User: The target is a group 1 truncated hemoglobin from Shimazuella.

Target sequence: MPTQTLFHELGGKETIALVVDNFYVKMLADEELKHFFDFTDMKKQKAHLTSFVSFAIGSQEAYKGKSMKDAHAHLQIKPVHFQKTAGHLIATLQELNVPQDKIDTIISKIAPLQDDIVTVKN

Starting minibinder: MSEEEEAAEEAIEAMRELVNKYLSSPEERELFMKEFEESEEFRFKVFMAGAIFGGNEEFIRVLLEDIEQ

Predicted starting complex, target first:
């Protein structure tokens, strides 16, 4: 039996689009985050993120990569922005009844990125 | 073509449009797209940074700096 990707296990693009829709309800309600979207075409934003998430979780790679984690990775995302974004994603997945083991897989892929993405203090 | 392959092609096409729009250097464009197509970790970085910055220029430049170090 072929190993199914996380994308397939979640229900494919239709499910991911629903996750993205509900995720942005939370993002736009968050006073710390909503200003990032003041000039954003949210229809286009949702379509892009749906595609990017679908591609990311459509790979079977569990321990592939290693490191871009270098002292000079400087992504301009503050710690609070990363943490709240991840929190809203997790909450959305839970509300949509995604099994916790699949949520844990997503967390395992994104949590190590915090040090690469949020190296900026203020 | 599988649903996963369709999703990948859509994502690659969308990313190519953004990269072409915001990066003028062909070398930078090529580097970015290679990483996006080949690195699962980079695809998750695109996911997380894109969720906040959307399809704007800051999103692309932040991710490019992550590659270029």
């Amino acid at each position: 039996m072929p190993t199914q990707t996380l994308f397939h296990e979640l229900g494919g693009k239709e499910t991911i689009a629903l996750v993205v829709d509900n995720f942005y309800v939370k993002m736009l309600a968050d006073e710390e985050l909503k200003h990032f979207f003041d000039f954003t075409d949210m229809k286009k934003q949702k379509a892009h993120l749906t595609s990017f998430v679908s591609f990311a979780i459509g790979s079977q790679e569990a321990y592939k990569g290693k490191s871009m984690k270098d002292a000079h990775a400087h992504l301009q995302i503050k710690p609070v922005h990363f943490q709240k974004t991840a929190g809203h994603l997790i909450a959305t997945l839970q509300e949509l009844n995604v099994p916790q083991d699949k949520i844990d897989t997503i967390i395992s892929k994104i949590a190590p990125l915090q040090d690469d993405i949020v190296t900026v203090k203020n | 073509m599988s649903e996963e392959e369709e999703a990948a092609e859509e994502a690659i096409e969308a990313m190519r449009e953004l990269v072409n729009k915001y990066l003028s250097s062909p070398e930078e464009r090529e580097l970015f797209m290679k990483e996006f197509e080949e690195s699962e970790e980079f695809r998750f970085k695109v996911f997380m940074a894109g969720a906040i910055f959307g399809g704007n220029e800051e999103f692309i430049r932040v991710l490019l700096e992550d590659i270029e170090q």

Advisor: All structures and binding effects here are a model's predictions, plausible but not measured.

User: The first candidate is E58L, in the binder's fourth helix, where the glutamate has no steady target contact. What happens?

Advisor: Predicted affinity falls, so the starting design stays. Leucine finds no steady partner either, and small contact gains elsewhere don't explain the loss.

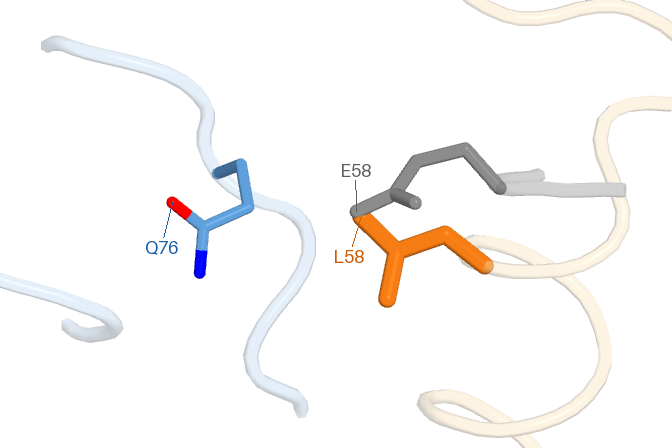
E58L is shown near target Q76, with the old side chain gray, the new one orange and target residues blue. Only one of the repeated predictions is pictured each time, with dashes for its possible hydrogen bonds; the description keeps to bonds found in a majority of the models.

User: What about G50K in helix 3? The glycine's backbone hydrogen-bonds to target Q45.

Advisor: Predicted affinity rises, making this the best design so far. Lysine keeps that bond, adds a side-chain bond to Q45, and lies against target H48, L49 and F52. Its long carbon chain probably fills space that glycine leaves empty.

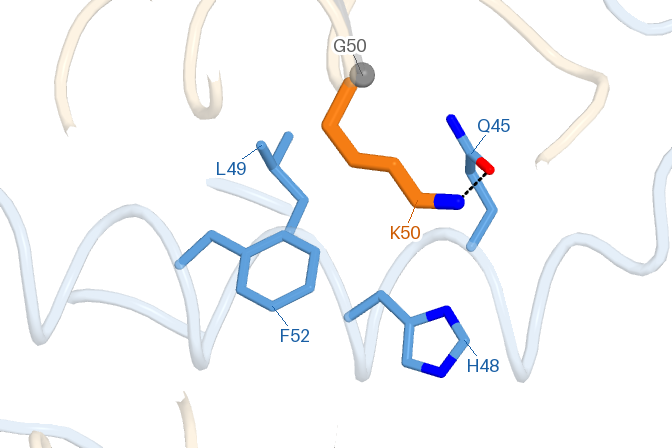
G50K is shown with target Q45, H48, L49 and F52.

User: On top of that, try A7R, L18E and E58G. In helix 1, A7 touches target F7 and S54, and L18 touches target H48 and F52. E58 grazes target L75.

Advisor: Predicted affinity falls sharply, and the model cannot place the binder reliably. Putting charges at nonpolar contacts may hurt, but this candidate can't separate the mutations.

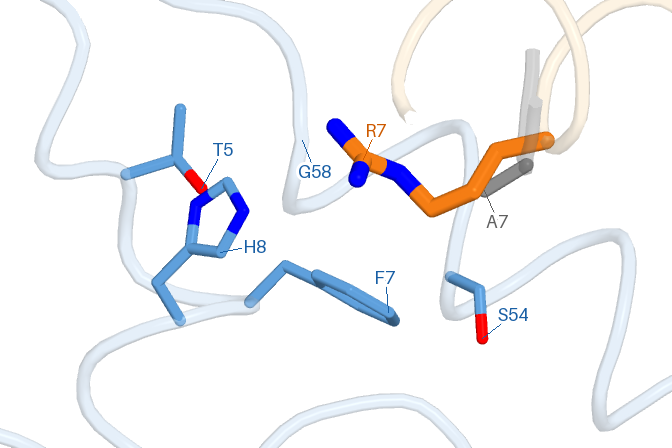
A7R is shown with target T5, F7, H8, S54 and G58.

User: And F36L, E37D and K45H? Binder F36, in helix 2, touches target F52 and F55, and E37 brushes F55. K45 meets target L113 and forms a salt bridge with D116.

Advisor: There is a large fall in predicted affinity, with no dependable binding arrangement. Losing an aromatic contact or the salt bridge could each contribute.

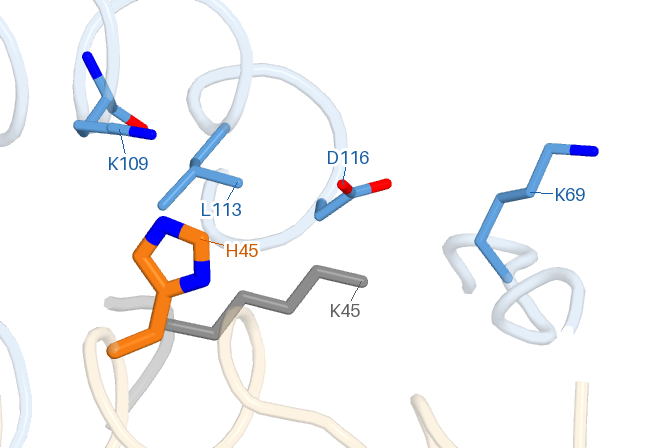
K45H is shown with target K69, K109, L113 and D116.

User: Next are R43M, F47H and Q69F. In helix 3, R43 rests against target F55 and A56 and hydrogen-bonds to S59, while F47 touches target V53 and L89. The binder's terminal Q69 meets target H72.

Advisor: Predicted affinity falls steeply, and the binder's position becomes uncertain. A polar histidine among hydrophobic residues is one suspect, though it isn't tested alone.

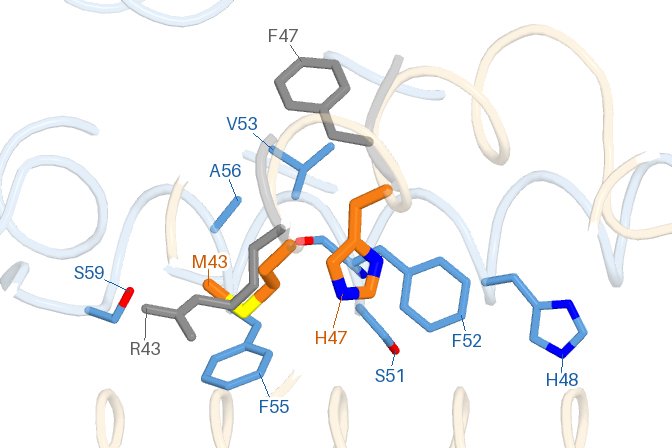
F47H and R43M are shown with target F52, V53, F55, A56 and S59.

User: How about E10G, A11V and F44E? E10 pairs with target K13, A11 sits against target S51 and F55, and F44 contacts target A56, I57, K109 and I110.

Advisor: The model finds no convincing complex, and predicted affinity falls a long way. Burying a glutamate, crowding position 11 or losing the salt bridge could be responsible.

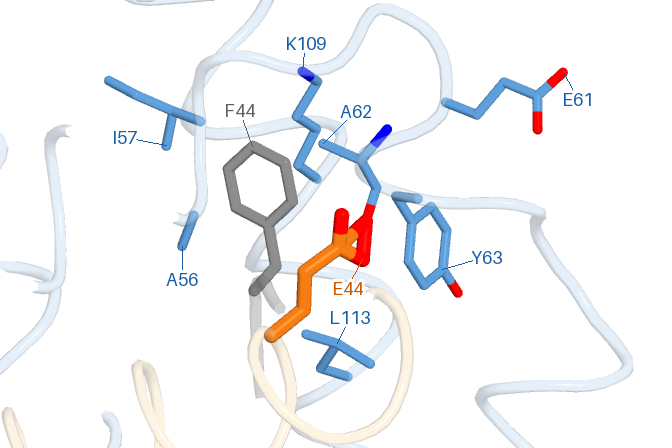
F44E is shown with target A56, I57, K109 and L113.

User: What does E41D do? This helix 3 glutamate hydrogen-bonds to target S67 and lies close to target D116.

Advisor: It raises predicted affinity and joins G50K in the best design so far. Aspartate only grazes target G65, and binder A51 loses its backbone bond to target Y24. The shorter side chain probably eases repulsion from the negative D116 enough to outweigh the lost bonds.

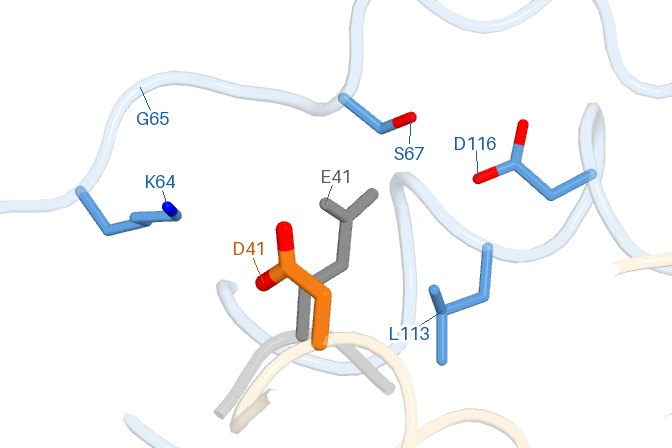
E41D is shown with target G65, S67, L113 and D116.

User: From there, consider E4I, A14L and D66E. E4 hydrogen-bonds to target T5 and touches F7 and G58. A14 skims target H48 and F52, and D66, in helix 4, touches target A73.

Advisor: Predicted affinity falls. I4 reaches target H8 but loses the hydrogen bond. L14 settles against target H48 and F52 while binder L18 loses H48, and E66 approaches target D116. The lost bond or that repulsion may outweigh the added nonpolar contact.

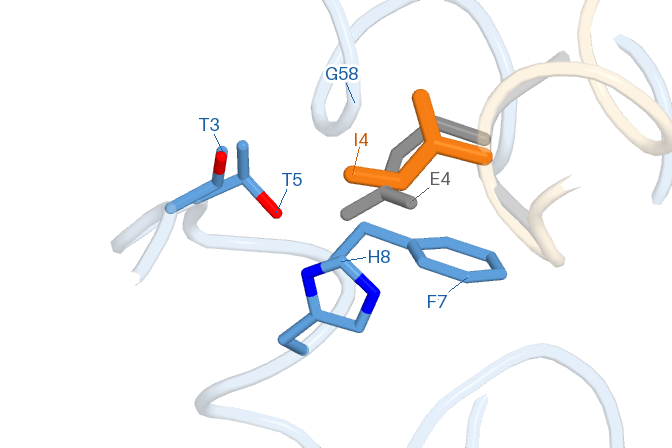
E4I is shown with target T5, F7, H8 and G58.

User: What of A11P, D41Y and M48N? A11 adjoins target S51 and F55, D41 grazes target G65, and M48 nestles among target F82, T85 and I110.

Advisor: Predicted affinity falls heavily, leaving no trustworthy placement. Proline may disrupt helix 1, and asparagine seems ill suited to a hydrophobic pocket, but neither is isolated.

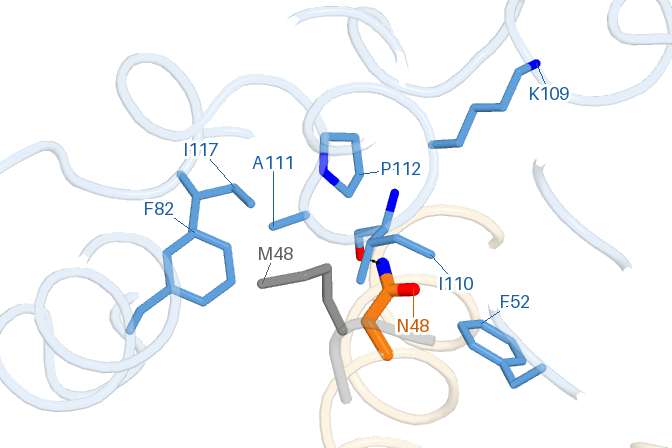
M48N is shown with target F82, K109, I110 and I117.

User: And D66E alone, replacing the aspartate that touches target A73?

Advisor: That lowers predicted affinity. Glutamate meets target M68 instead, a swap that doesn't clearly explain the result. It may account for some of the earlier loss alongside E4I and A14L.

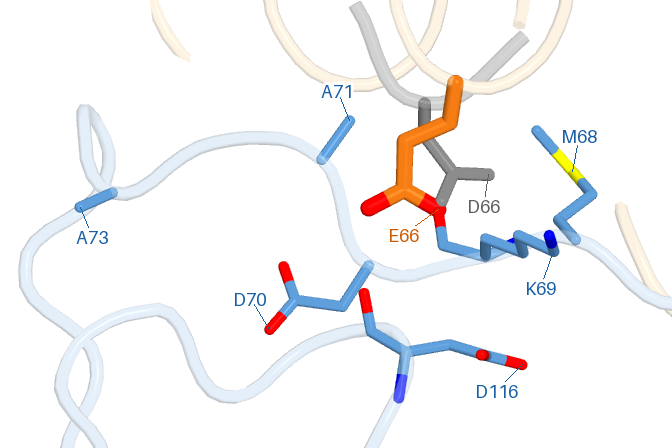
D66E is shown with target M68, A73 and D116.

User: M15 in helix 1 leans on target F52. How does M15E fare?

Advisor: Predicted affinity falls dramatically, and the binder has no well-defined position. This mutation stands alone, suggesting that the F52 ring needs a nonpolar neighbor here and tolerates a charge poorly.

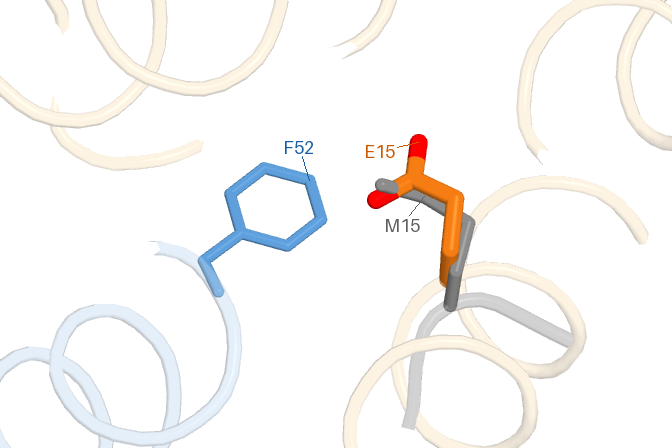
M15E is shown with target F52.

User: One helical turn along, L18 contacts target H48 and F52. What about L18Q?

Advisor: The fall in predicted affinity is large, and the model loses confidence in the complex. Glutamine is uncharged and similar in size, so polarity alone seems enough to spoil this contact.

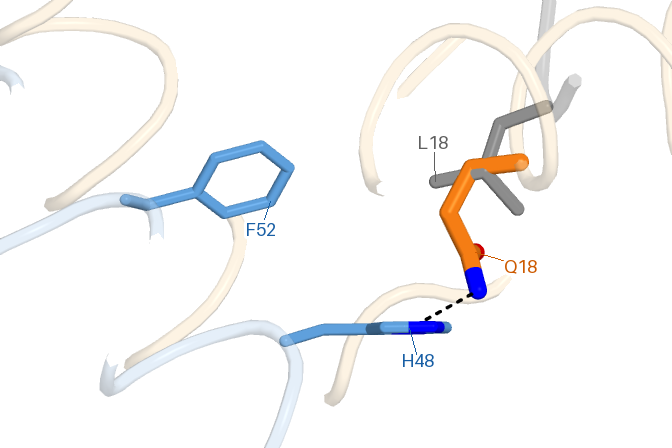
L18Q is shown with target H48 and F52.

User: Take R43K, where arginine touches target F55 and A56 and hydrogen-bonds to S59.

Advisor: Predicted affinity holds about level, so the mutation isn't kept. Lysine retains F55 and A56 without the S59 bond, suggesting that the long carbon chain matters more than that bond.

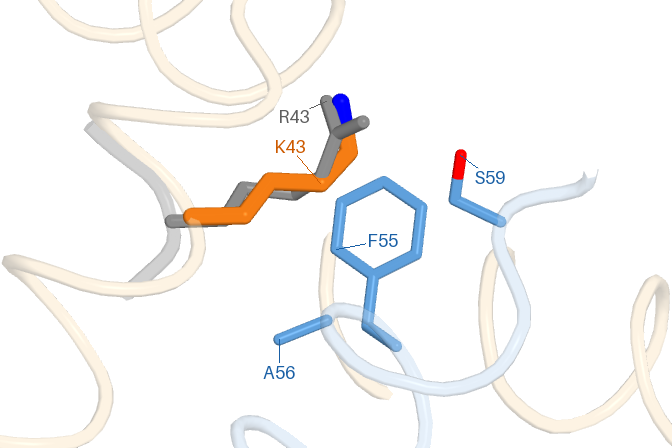
R43K is shown with target F55, A56 and S59.

User: What happens with A7I, at the alanine against target F7 and S54?

Advisor: Predicted affinity falls. Isoleucine keeps those neighbors and adds target K13 and F55, so extra contact is no guarantee of improvement. Its branched bulk may fit the space or the helix less well than alanine.

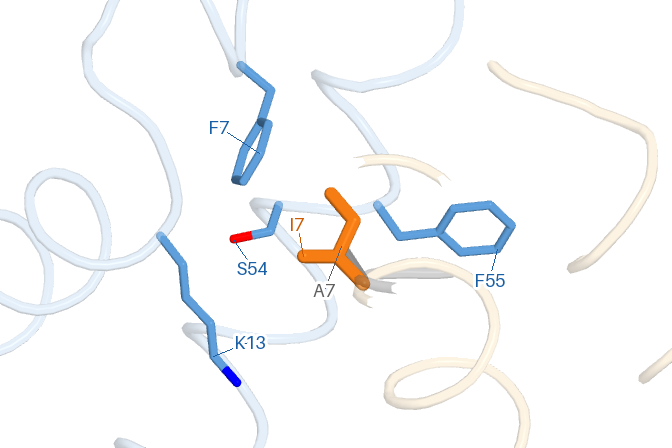
A7I is shown with target F7, K13, S54 and F55.

User: Now L18E by itself, again replacing the leucine against target H48 and F52?

Advisor: Predicted affinity falls sharply. Glutamate hydrogen-bonds to H48 but gives up F52, and the backbone bonds from binder F53 and G54 to target Q45 and T40 disappear. As with L18Q, a polar group seems a poor substitute for hydrophobic contact. This could suffice to explain the earlier loss with A7R and E58G.

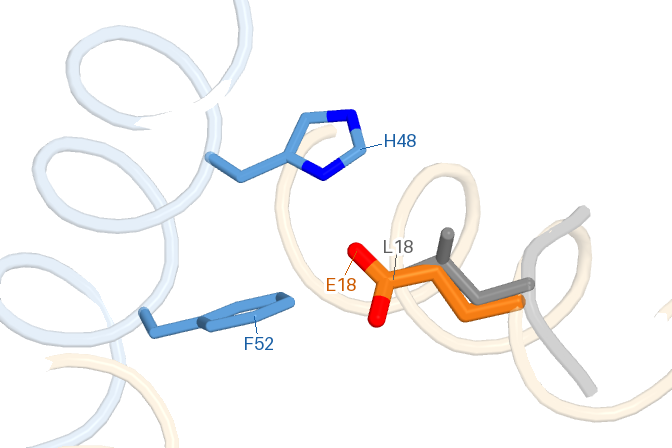
L18E is shown with target H48 and F52.

User: How about A7G, R43A and L63V? A7 touches target F7 and S54, R43 meets target F55, A56 and S59, and L63 brushes target L75.

Advisor: A steep fall in predicted affinity follows, with no reliable placement. Each mutation trims a side chain, probably removing contact surface, but their shares are unknown.

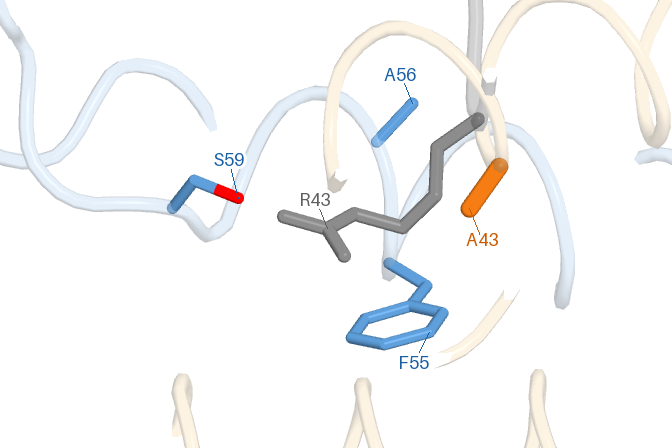
R43A is shown with target F55, A56 and S59.

User: And Q69L, at the binder's tip, where glutamine lightly touches target H72 and A73?

Advisor: Predicted affinity falls. Leucine only skims target K66, and the modest gains elsewhere don't explain the result. It may simply leave a greasy side chain exposed to water.

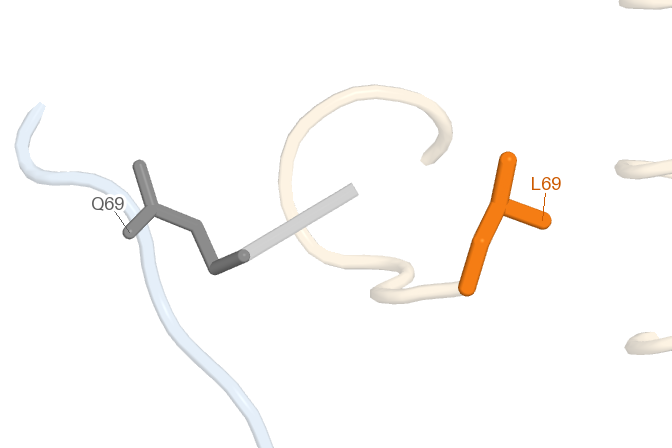
Q69L is shown with no target residue close enough to draw.

User: What about E40Q, R43K and F53M, all in helix 3? E40 forms a salt bridge with target K109, and R43 meets target F55, A56 and S59. F53 touches target L75 and I77, and its backbone bonds to Q45.

Advisor: Predicted affinity rises, giving a new best design so far. Q40 hydrogen-bonds to the backbone of target A56 and S59, while binder D41 takes over the K109 salt bridge, despite lying near the negative target E61. K43 touches F55, A56 and S59, and M53 keeps only L75. R43K alone changes little, so the gain probably involves the other mutations or the combination.

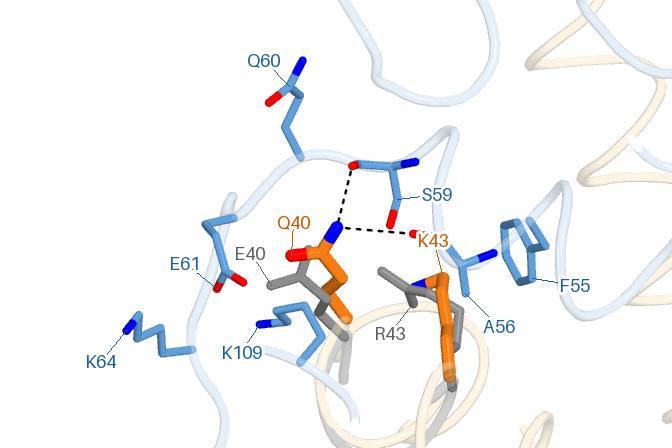
E40Q and R43K are shown with target F55, A56, S59, E61 and K109.

User: On that design, try Q40S, A51Y and G55H. Q40 bonds to the backbone of target A56 and S59. A51 touches target F23 and L49 and bonds through its backbone to Y24, and the backbone of G55, in a loop, bonds to target T40.

Advisor: Predicted affinity falls greatly, and no credible complex emerges. Tyrosine may overfill the pocket, histidine may strain the loop, or serine may be too short to keep the bonds.

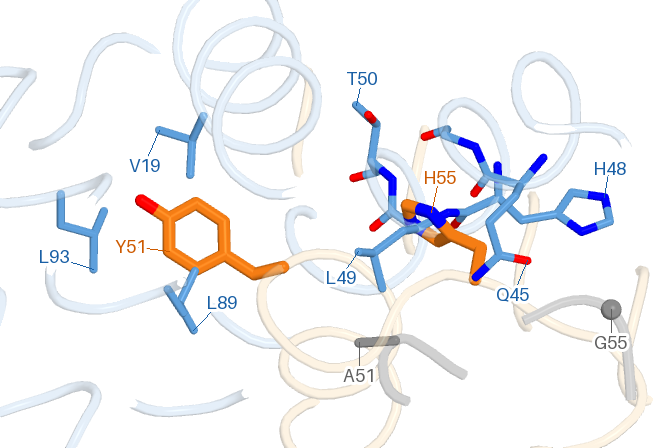
A51Y and G55H are shown with target Q45, H48, L49 and L89.

User: Which design is best overall, and what does this target want?

Advisor: The best carries E40Q, D41 in place of E41, R43K, G50K and F53M. Its modelled interface is confident, and its predicted affinity is far above the start's.

Its sequence is: MSEEEEAAEEAIEAMRELVNKYLSSPEERELFMKEFEESQDFKFKVFMAKAIMGGNEEFIRVLLEDIEQ

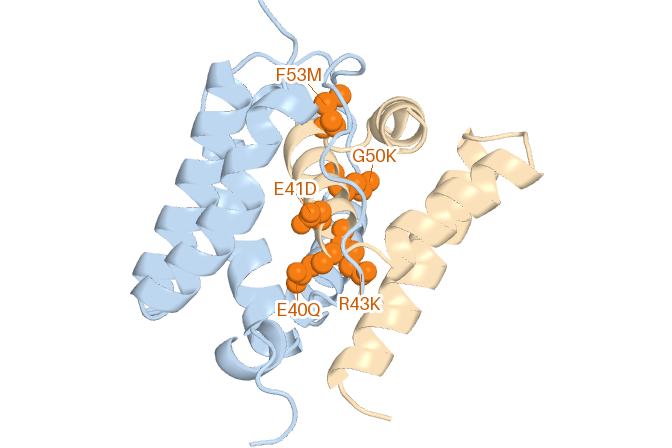
The final complex shows the target in pale blue, the binder in pale orange and side chains that differ from the start as orange spheres.

The predictions favor nonpolar cover for target F52 and F55, supplied by binder A11, M15, L18 and F36. The evidence is clearest at 15 and 18, where single polar substitutions are very costly. In helix 3, hydrophobic F44, F47 and M48 and a small A51 meet a surface that includes target F23, L49, V53, I57, F82 and I110, although these positions are only tested in combinations.

Around that core, the predictions favor lysine at binder position 50, reaching target Q45, and a long arginine or lysine at 43. Aspartate is preferred to glutamate at 41, and the best design pairs it with Q40 bonding to the target's backbone. It also retains salt bridges from binder E10 to target K13 and from binder K45 to target D116.

They disfavor polar groups against target F52, extra bulk at binder position 7, a longer acid at 66, and leucine at 58 or 69, where it finds little to touch.